A minibinder against an Enterobacterales restriction endonuclease

The binder covers a patch of helix and loop on a restriction endonuclease from Enterobacterales. One part of this surface is rich in aromatic rings, and the other presents positively charged side chains. All structures and binding effects described here are computed predictions rather than experimental findings.

The target sequence is MATVARRCEGVGAGARRSQEINTFPHFGQKIAYLRKIDPFVFEELLLEGFERRGFEVIRNRRYTGDGGIDGRVKIDGQTWLIQAKRYTSYIAVGHVRDFSDLLNATGARGFFCHTGKTREGTKSLIRGDSRMILVSGQKLLDLIATDAPFIPYPGYRPPTEMVHPEQETT

The starting design, a helical minibinder of 83 residues, is MSERFREFLEEFKRELAEAPGASEEELQALQLRYARRLRGFSKEEINAFLDYFFKREPGGEYDFFDAVFDEDPELFFLLRSSQ

Computed backbone of the complex, before any changes:
Amino acid sequence: MATVARRCEGVGAGARRSQEINTFPHFGQKIAYLRKIDPFVFEELLLEGFERRGFEVIRNRRYTGDGGIDGRVKIDGQTWLIQAKRYTSYIAVGHVRDFSDLLNATGARGFFCHTGKTREGTKSLIRGDSRMILVSGQKLLDLIATDAPFIPYPGYRPPTEMVHPEQETT
Amino acid sequence: MSERFREFLEEFKRELAEAPGASEEELQALQLRYARRLRGFSKEEINAFLDYFFKREPGGEYDFFDAVFDEDPELFFLLRSSQ
């Protein structure tokens, strides 16, 4: 019951927030809005974004709140871990390092999704981690948008049956 | 665009050009001063200011809209795509 309720809690709210985000004309306004909404709604926006593109999403049942993995997505038979963090300033390098350590320990790949600013040292850490992909800025907005393409990693090819004309253009 | 808006935008350009070594805090203070004054302009004029500002200050748009949300949430939501 509680797991199902938690999984369903954000679905309608996510769609409503996606519609509201589309009313803002400015890139930075959209990000600032995402920084202010309920963190579970933010997490649901991300998971819904993957689901809209045909990926199988497994919502997190085992990890507690703010420090844990928010979900998993299956892409080309491989499970990717998803961590979503809302920041109003620079992201914490410790959070990036902790996620990197988790990916290495589990052998998984992952998406680190955030609303913050990224210092150059933190960017270098992420670029040096072959398992982690950063989802922030425009890539974050593309993921949560209902009408934008999202390529999860370089070289990804959608299954032939799932290719649509809208997915070929931005 | 109104003459008042043109003068406002030129004032902002001058202040920004005069502070090439400004700290993050000094830039945020500048942003807040101009954000408080945006209420006196049309949506079209406010959007023109924001387009100019964000092209020149990478990453500054987040801090600006955070500050606007906190100081003047009515202005934040006024800046929607509206008819």
């Amino acid at each position: 019951m509680a797991t199902v309720a938690r999984r369903c809690e954000g679905v309608g709210a996510g769609a409503r927030r996606s519609q509201e985000i589309n009313t803002f004309p400015h890139f930075g306004q959209k990000i600032a809005y995402l920084r202010k909404i309920d963190p579970f709604v933010f997490e649901e926006l991300l998971l819904e974004g993957f689901e809209r593109r045909g990926f199988e999403v497994i919502r997190n049942r085992r990890y507690t709140g703010d420090g844990g993995i928010d979900g998993r997505v299956k892409i080309d038979g491989q499970t990717w871990l998803i961590q979503a963090k809302r920041y109003t300033s620079y992201i914490a390098v410790g959070h990036v390092r902790d996620f990197s350590d988790l990916l290495n320990a589990t052998g998984a790949r992952g998406f680190f999704c955030h609303t913050g600013k990224t210092r150059e040292g933190t960017k270098s850490l992420i670029r040096g981690d072959s398992r982690m992909i950063l989802v922030s800025g425009q890539k974050l907005l593309d993921l949560i948008a209902t009408d934008a393409p999202f390529i999860p990693y370089p070289g990804y090819r959608p299954p032939t049956e799932m290719v649509h004309p809208e997915q070929e253009t931005t | 665009m109104s003459e008042r808006f043109r003068e406002f935008l030129e004032e902002f350009k001058r202040e920004l050009a005069e502070a090439p070594g400004a700290s993050e805090e000094e830039l945020q203070a500048l942003q807040l001063r101009y954000a408080r004054r945006l209420r006196g302009f049309s949506k079209e004029e406010i959007n023109a200011f924001l387009d100019y500002f964000f092209k020149r200050e990478p990453g500054g748009e987040y801090d600006f809209f955070d500050a606007v949300f906190d100081e003047d949430p009515e202005l934040f939501f006024l800046l929607r795509s509206s008819q």

The binder's third helix lays L50 and F54 against target H26. Its fourth sets Y62 and F65 around target G28 and carries D63, D66 and D70, which pair with target K117, R35 and K36 respectively. F76 and F77 in the fifth helix, and R80 in the following loop, gather around target F24. Every swap below is in the binder.

Trial 1 swaps E to K at position 24 and R to P at position 80. For this variant, the predicted interface is worse. Binder E24, in the second helix, forms a salt bridge with target K117, and R80 forms another with target E20. Lysine reverses one charge and proline removes the other. Either could hurt, but the variant cannot be placed reliably enough to tell.

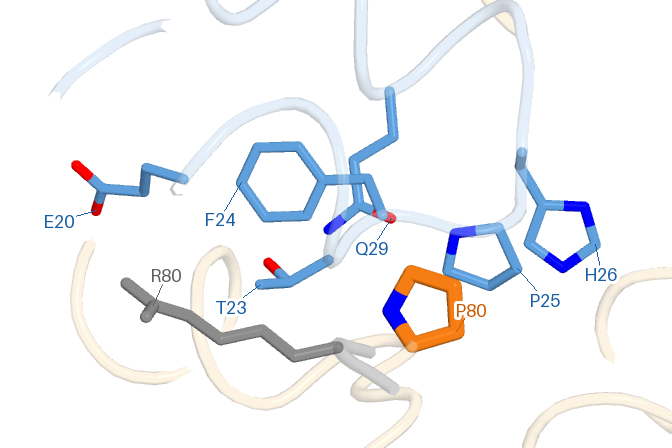
R to P at position 80 near target E20, T23 and F24, with the old side chain gray, the new one orange and target residues blue. Dashes in these pictures mark polar contacts in a single prediction; the description keeps to bonds found in a majority of the models.

Trial 2 swaps D to I at position 51, F to Q at 76 and F to W at 77. With these in place, the binder is expected to bind far worse. D51 has no lasting target contact, whereas both phenylalanines rest against target F24 and Y33. The new arrangement is uncertain, though a polar amide and a bulkier ring could well disrupt that aromatic cluster.

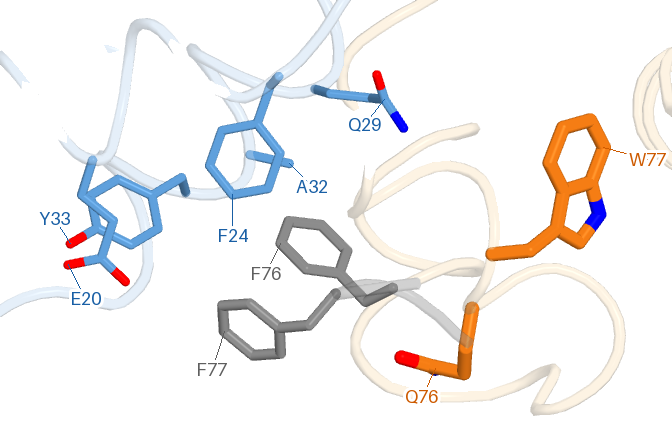
F to Q at position 76 and F to W at 77, with target F24, Q29 and Y33.

Trial 3 swaps D to Q at position 63 and F to S at 65. What this produces is far weaker predicted binding, with no dependable placement on the target. Glutamine lacks the charge that pairs D63 with target K117, and serine is much smaller than the ring that covers target H26, G28 and Q29. The two effects cannot be separated here.

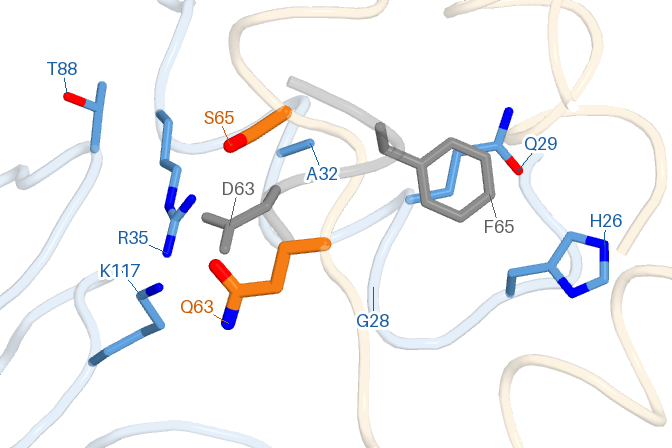
D to Q at position 63 and F to S at 65, overlaid on the earlier pose, with target H26, G28 and K117.

Trial 4 swaps F to N at position 54, F to Q at 65 and L to Y at 79. Placed in the best design so far, these shift predicted binding sharply for the worse. F54 and F65 both lie against target H26, while L79 only grazes target P25 and Q29. The new contacts are unresolved, but trading two rings for amides probably strips hydrophobic cover from that histidine.

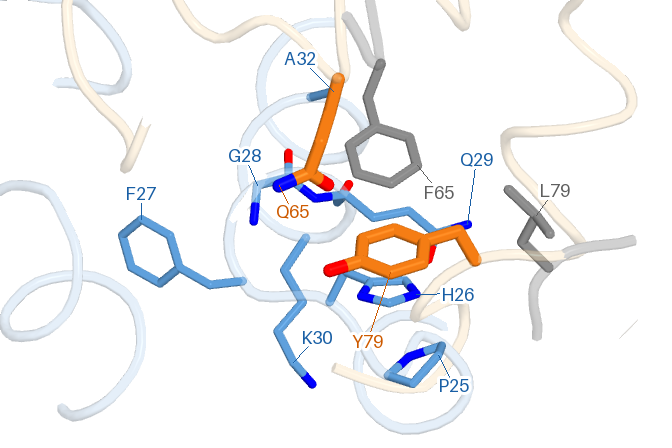
F to Q at position 65 and L to Y at 79, overlaid on the earlier pose, with target P25, H26 and Q29.

Trial 5 swaps F to Y at position 77 and L to F at 79. With both in place, predicted binding stays about level. Y77 keeps the contact with target F24 but loses target Y33, while F79 makes a backbone hydrogen bond to target Q29, which leucine only brushes. A small loss and a small gain may cancel. The starting design remains the best design so far.

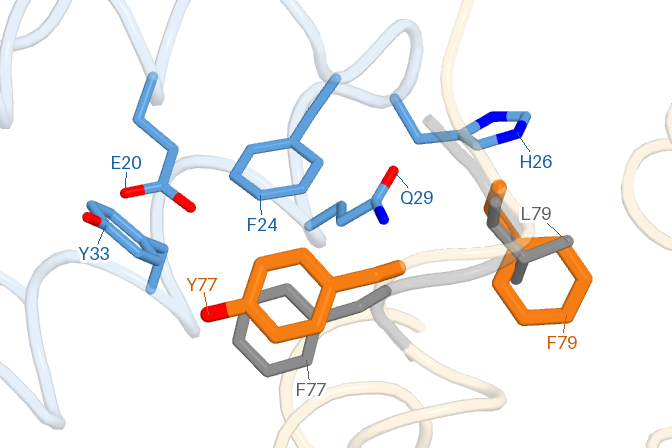
F to Y at position 77 and L to F at 79, with target F24, Q29 and Y33.

Trial 6 swaps E to S at position 61, Y to E at 62 and S to T at 81. When these are applied, binding is predicted to strengthen. E61 leans on target F27 and G28, whereas S61 hydrogen bonds to the backbone of G28, a natural partner for a short hydroxyl because glycine leaves its backbone accessible. E62 keeps the tyrosine's contacts with target G28, I31 and R35, gives up F27 and K117, and brings negative charge to a basic area. T81, like the serine, only skims target T23 and P25. All three swaps are carried forward and share the credit.

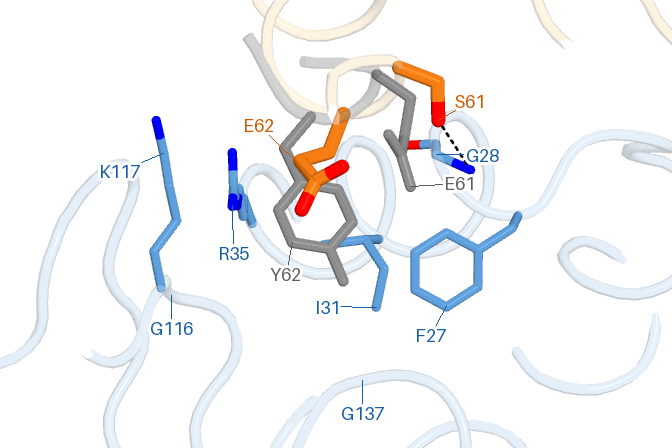
E to S at position 61 and Y to E at 62, with target F27, G28, I31 and R35.

Trial 7 swaps E to Y at position 62 and R to Q at 80. For this variant, the modelled interface binds worse. The tyrosine regains target F27 and K117. Q80 stays against target F24 and hydrogen bonds to T23, but loses the salt bridge to E20. Each swap removes a charge that complements the target, which may outweigh the added packing.

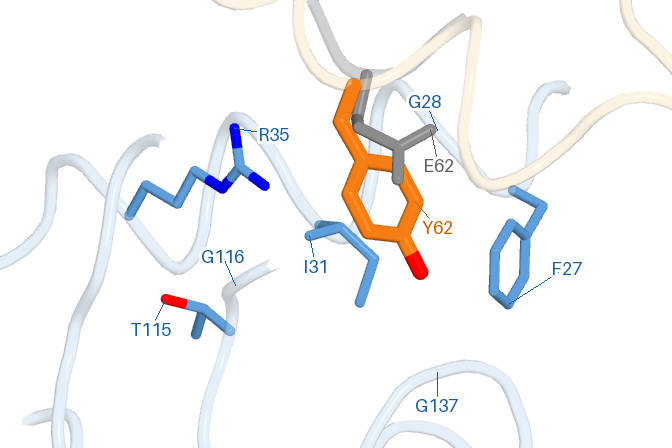
E to Y at position 62, with target F27, G28, I31 and R35.

Trial 8 swaps D to S at position 66, F to Y at 76 and F to H at 77. With these in place, the binder is expected to hold the target less well. At 66, the salt bridge to target R35 becomes a hydrogen bond. Y76 gains hydrogen bonds to the target backbone but stops packing against A32 and Y33, and H77 loses Y33 and hardly reaches F24. Binder E62 also trades target R35 for F27. The new polar contacts seem a poor exchange for the lost packing and charge.

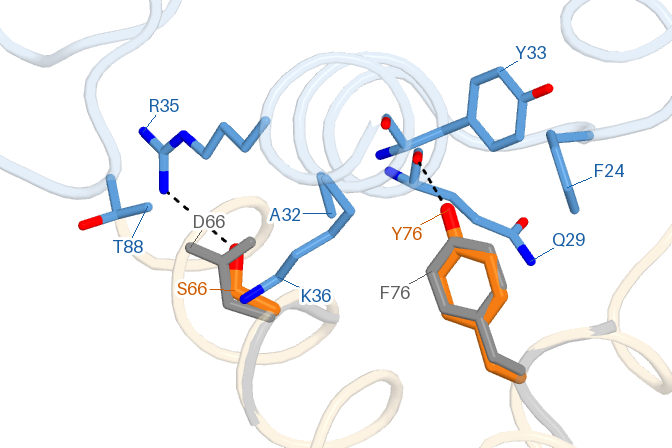
D to S at position 66 and F to Y at 76, with target Q29, A32, Y33 and R35.

Trial 9 swaps S to E at position 61, F to P at 69 and F to L at 77. The predicted result is far weaker binding, and the complex is too uncertain to read. The swaps remove the hydroxyl that bonds to target G28, the ring against K36 and the ring against F24 and Y33. Proline, lacking an amide hydrogen, may also distort the fourth helix.

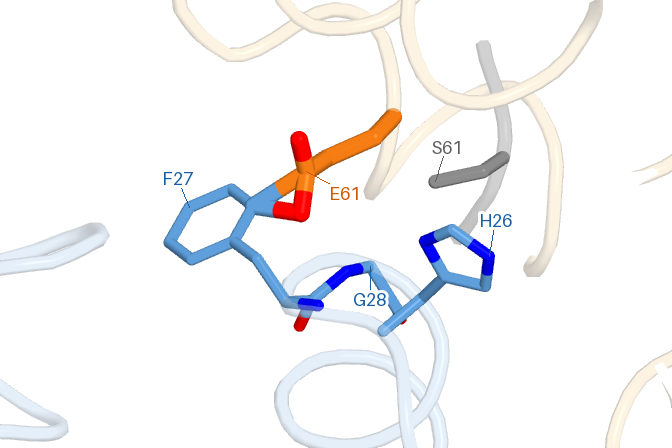
S to E at position 61, with target H26, F27 and G28.

Trial 10 swaps F to Q at position 65, F to M at 77 and R to T at 80. Together they move computed binding strongly in the unfavorable direction. The original side chains span the target from E20 through F24 and H26 to Y33. No trustworthy arrangement emerges for their replacements, but losing two rings and a salt bridge plausibly loosens that whole stretch.

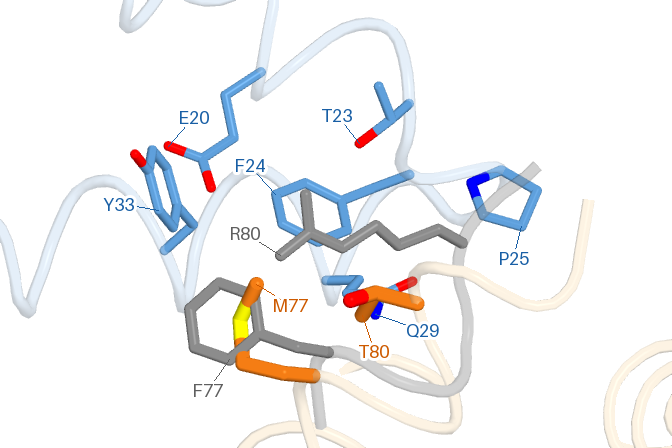
F to M at position 77 and R to T at 80, overlaid on the earlier pose, with target E20, F24 and Y33.

Trial 11 swaps E to L at position 62, F to P at 65 and F to L at 77. With these in place, predicted binding falls steeply, leaving the binder's position in doubt. The leucines replace the acid beside target R35 and a ring on target F24. Proline removes the ring over target G28 and may kink the helix that carries the acidic residues.

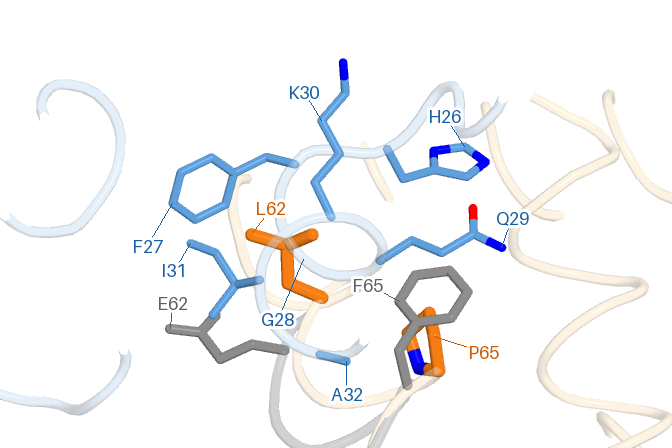
E to L at position 62 and F to P at 65, overlaid on the earlier pose, with target H26, G28 and I31.

Trial 12 swaps L to I at position 79 and R to V at 80. When these are applied, binding is expected to weaken greatly. In the best design so far, L79 makes a backbone hydrogen bond to target Q29, and R80 lies along target T23 and F24 while pairing with E20. Valine has neither that reach nor that charge, and adjacent beta-branched residues might reshape the loop, though there is no reliable structure to confirm it.

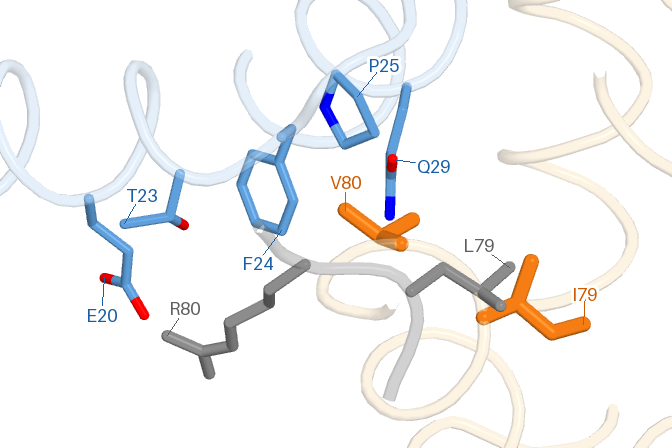
L to I at position 79 and R to V at 80, overlaid on the earlier pose, with target E20, T23 and Q29.

Trial 13 swaps D to T at position 63, F to D at 69 and F to W at 77. For this variant, the predicted interface is far worse and its geometry unsettled. D63 now bridges both target R35 and K117, which neutral threonine cannot do. Aspartate lacks the broad face that F69 offers target K36, and tryptophan may crowd target F24 and Y33.

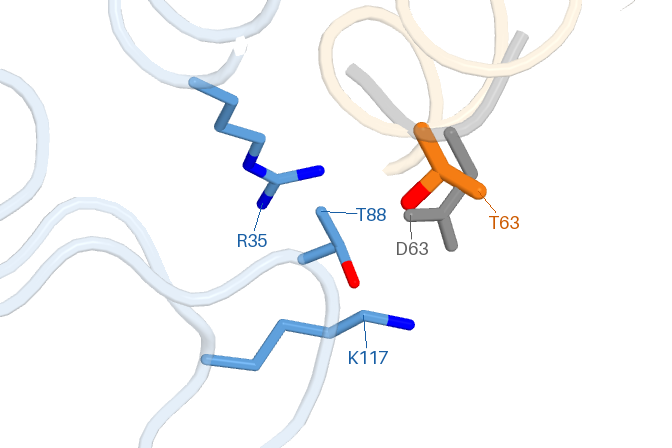
D to T at position 63, overlaid on the earlier pose, with target R35, T88 and K117.

Trial 14 swaps E to S at position 62 and F to D at 69. With this pair, the binder is predicted to bind far worse and finds no clear seat on the target. Serine has less reach than E62 toward target I31 and R35. An acid near target K36 looks attractive, but binder D70 already supplies one, and the F69 ring may be more useful against the lysine's hydrocarbon stem.

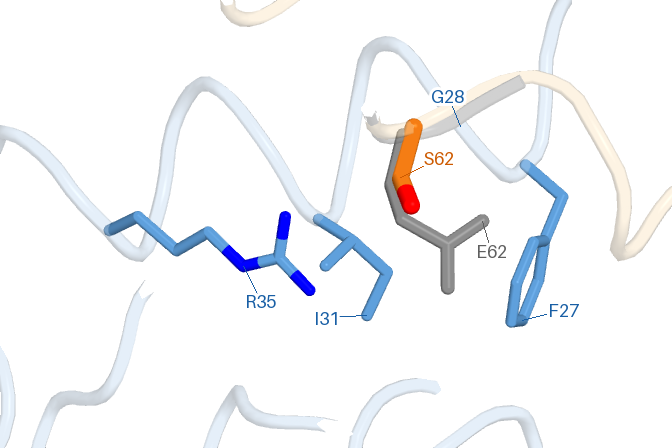
E to S at position 62, with target G28, I31 and R35.

Trial 15 swaps E to N at position 62, F to V at 65 and L to G at 79. What these produce is far weaker modelled binding, with no contacts that can be trusted. Asparagine drops the charge beside target R35, and glycine may slacken the loop at target Q29. Valine is hydrophobic, but probably too small to cover target H26, G28 and Q29 as F65 does.

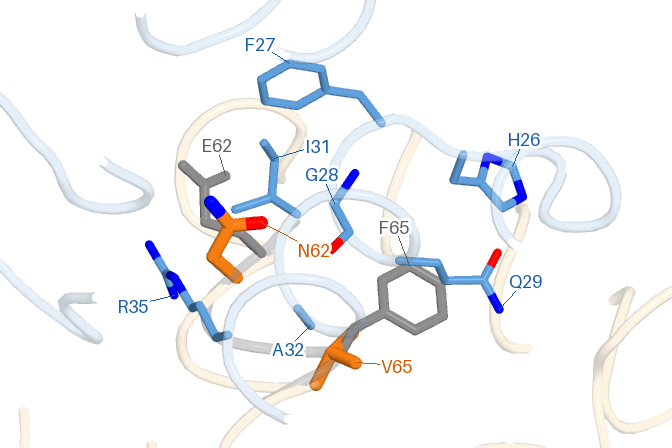
E to N at position 62 and F to V at 65, with target H26, G28, Q29 and R35.

Trial 16 swaps V to L at position 68 and E to V at 71. Placed in the best design so far, these shift predicted binding sharply for the better. Both positions lie in the fourth helix, and neither touches the target consistently before or after, so direct contact does not explain the gain. Elsewhere, binder E62 gains packing against target F27 and a salt bridge to R35, and binder E24 recovers the bridge to target K117 seen in the starting design. The swaps may adjust how the helix sits within the binder. Both are carried forward.

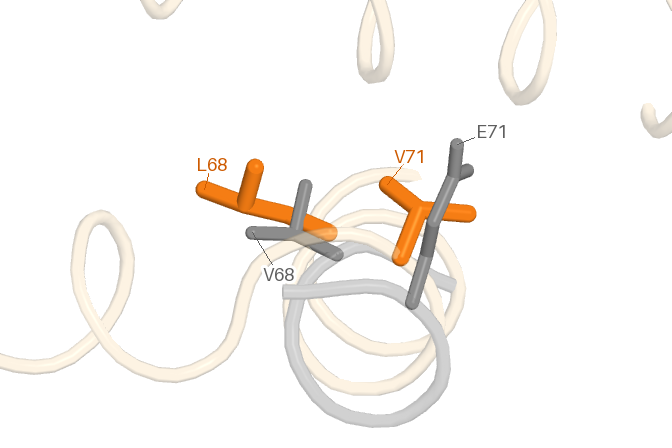
V to L at position 68 and E to V at 71, with no target residue near enough to be drawn.

Trial 17 swaps L to G at position 50, D to S at 66 and F to L at 69. With these in place, predicted binding falls. G50 scarcely reaches target H26, which the leucine rests against, and S66 makes a hydrogen bond to target R35 instead of a salt bridge. L69 still lies against target K36. The salt bridges from binder E24 and E62 also disappear, as does the contact of F76 with target A32, so the cost seems to spread beyond the swapped positions.

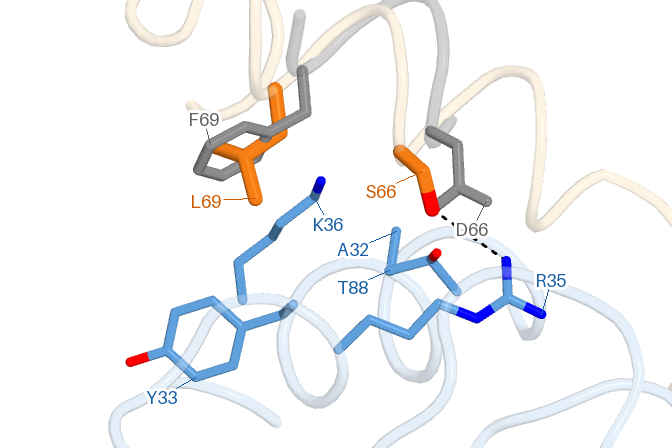
D to S at position 66 and F to L at 69, with target A32, R35 and K36.

The best design overall comes from trial 16 and is predicted to bind far better than the start, with a confidently modelled interface. It carries E to S at position 61, Y to E at 62, V to L at 68, E to V at 71 and S to T at 81.

Its sequence is MSERFREFLEEFKRELAEAPGASEEELQALQLRYARRLRGFSKEEINAFLDYFFKREPGGSEDFFDALFDVDPELFFLLRTSQ

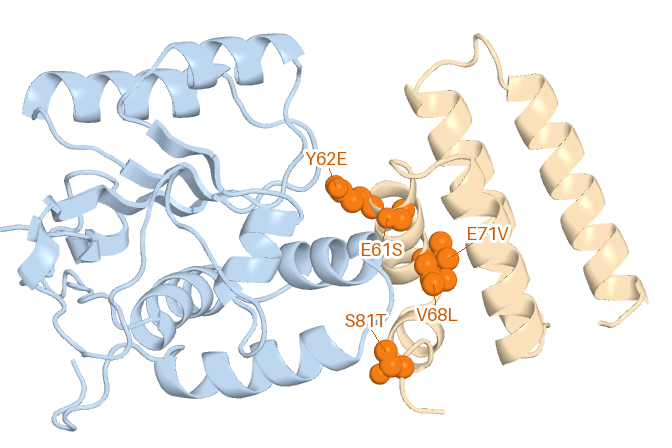
The whole final complex, with the target pale blue, the binder pale orange and the side chains that differ from the start as orange spheres.

On the aromatic part of this target, the predictions favor broad hydrophobic cover: binder L50, F54 and F65 around target H26, and F76 and F77 against target F24 and Y33. Tyrosine at 77 appears tolerable, at least alongside F79. On the basic part, they favor acids at binder positions 24 and 63 for target K117, at 62 and 66 for R35, and at 70 for K36, with a hydrophobic side chain at 69 beside that lysine. Binder R80 supplies the opposite charge for target E20. The favored design also has hydroxyl-bearing residues at 61 and 81, bonded to the target backbone at G28 and T23, and the hydrophobic pair L68 and V71, which seems to help indirectly.

The predictions disfavor every variant that replaces F65, F69, F76 or R80, removes the acid at 63 or 66, or puts proline into the interface. Those swaps always come with others, so their individual costs are inferred, but the pattern argues for keeping the rings and charge pairs together while exploring the positions around them.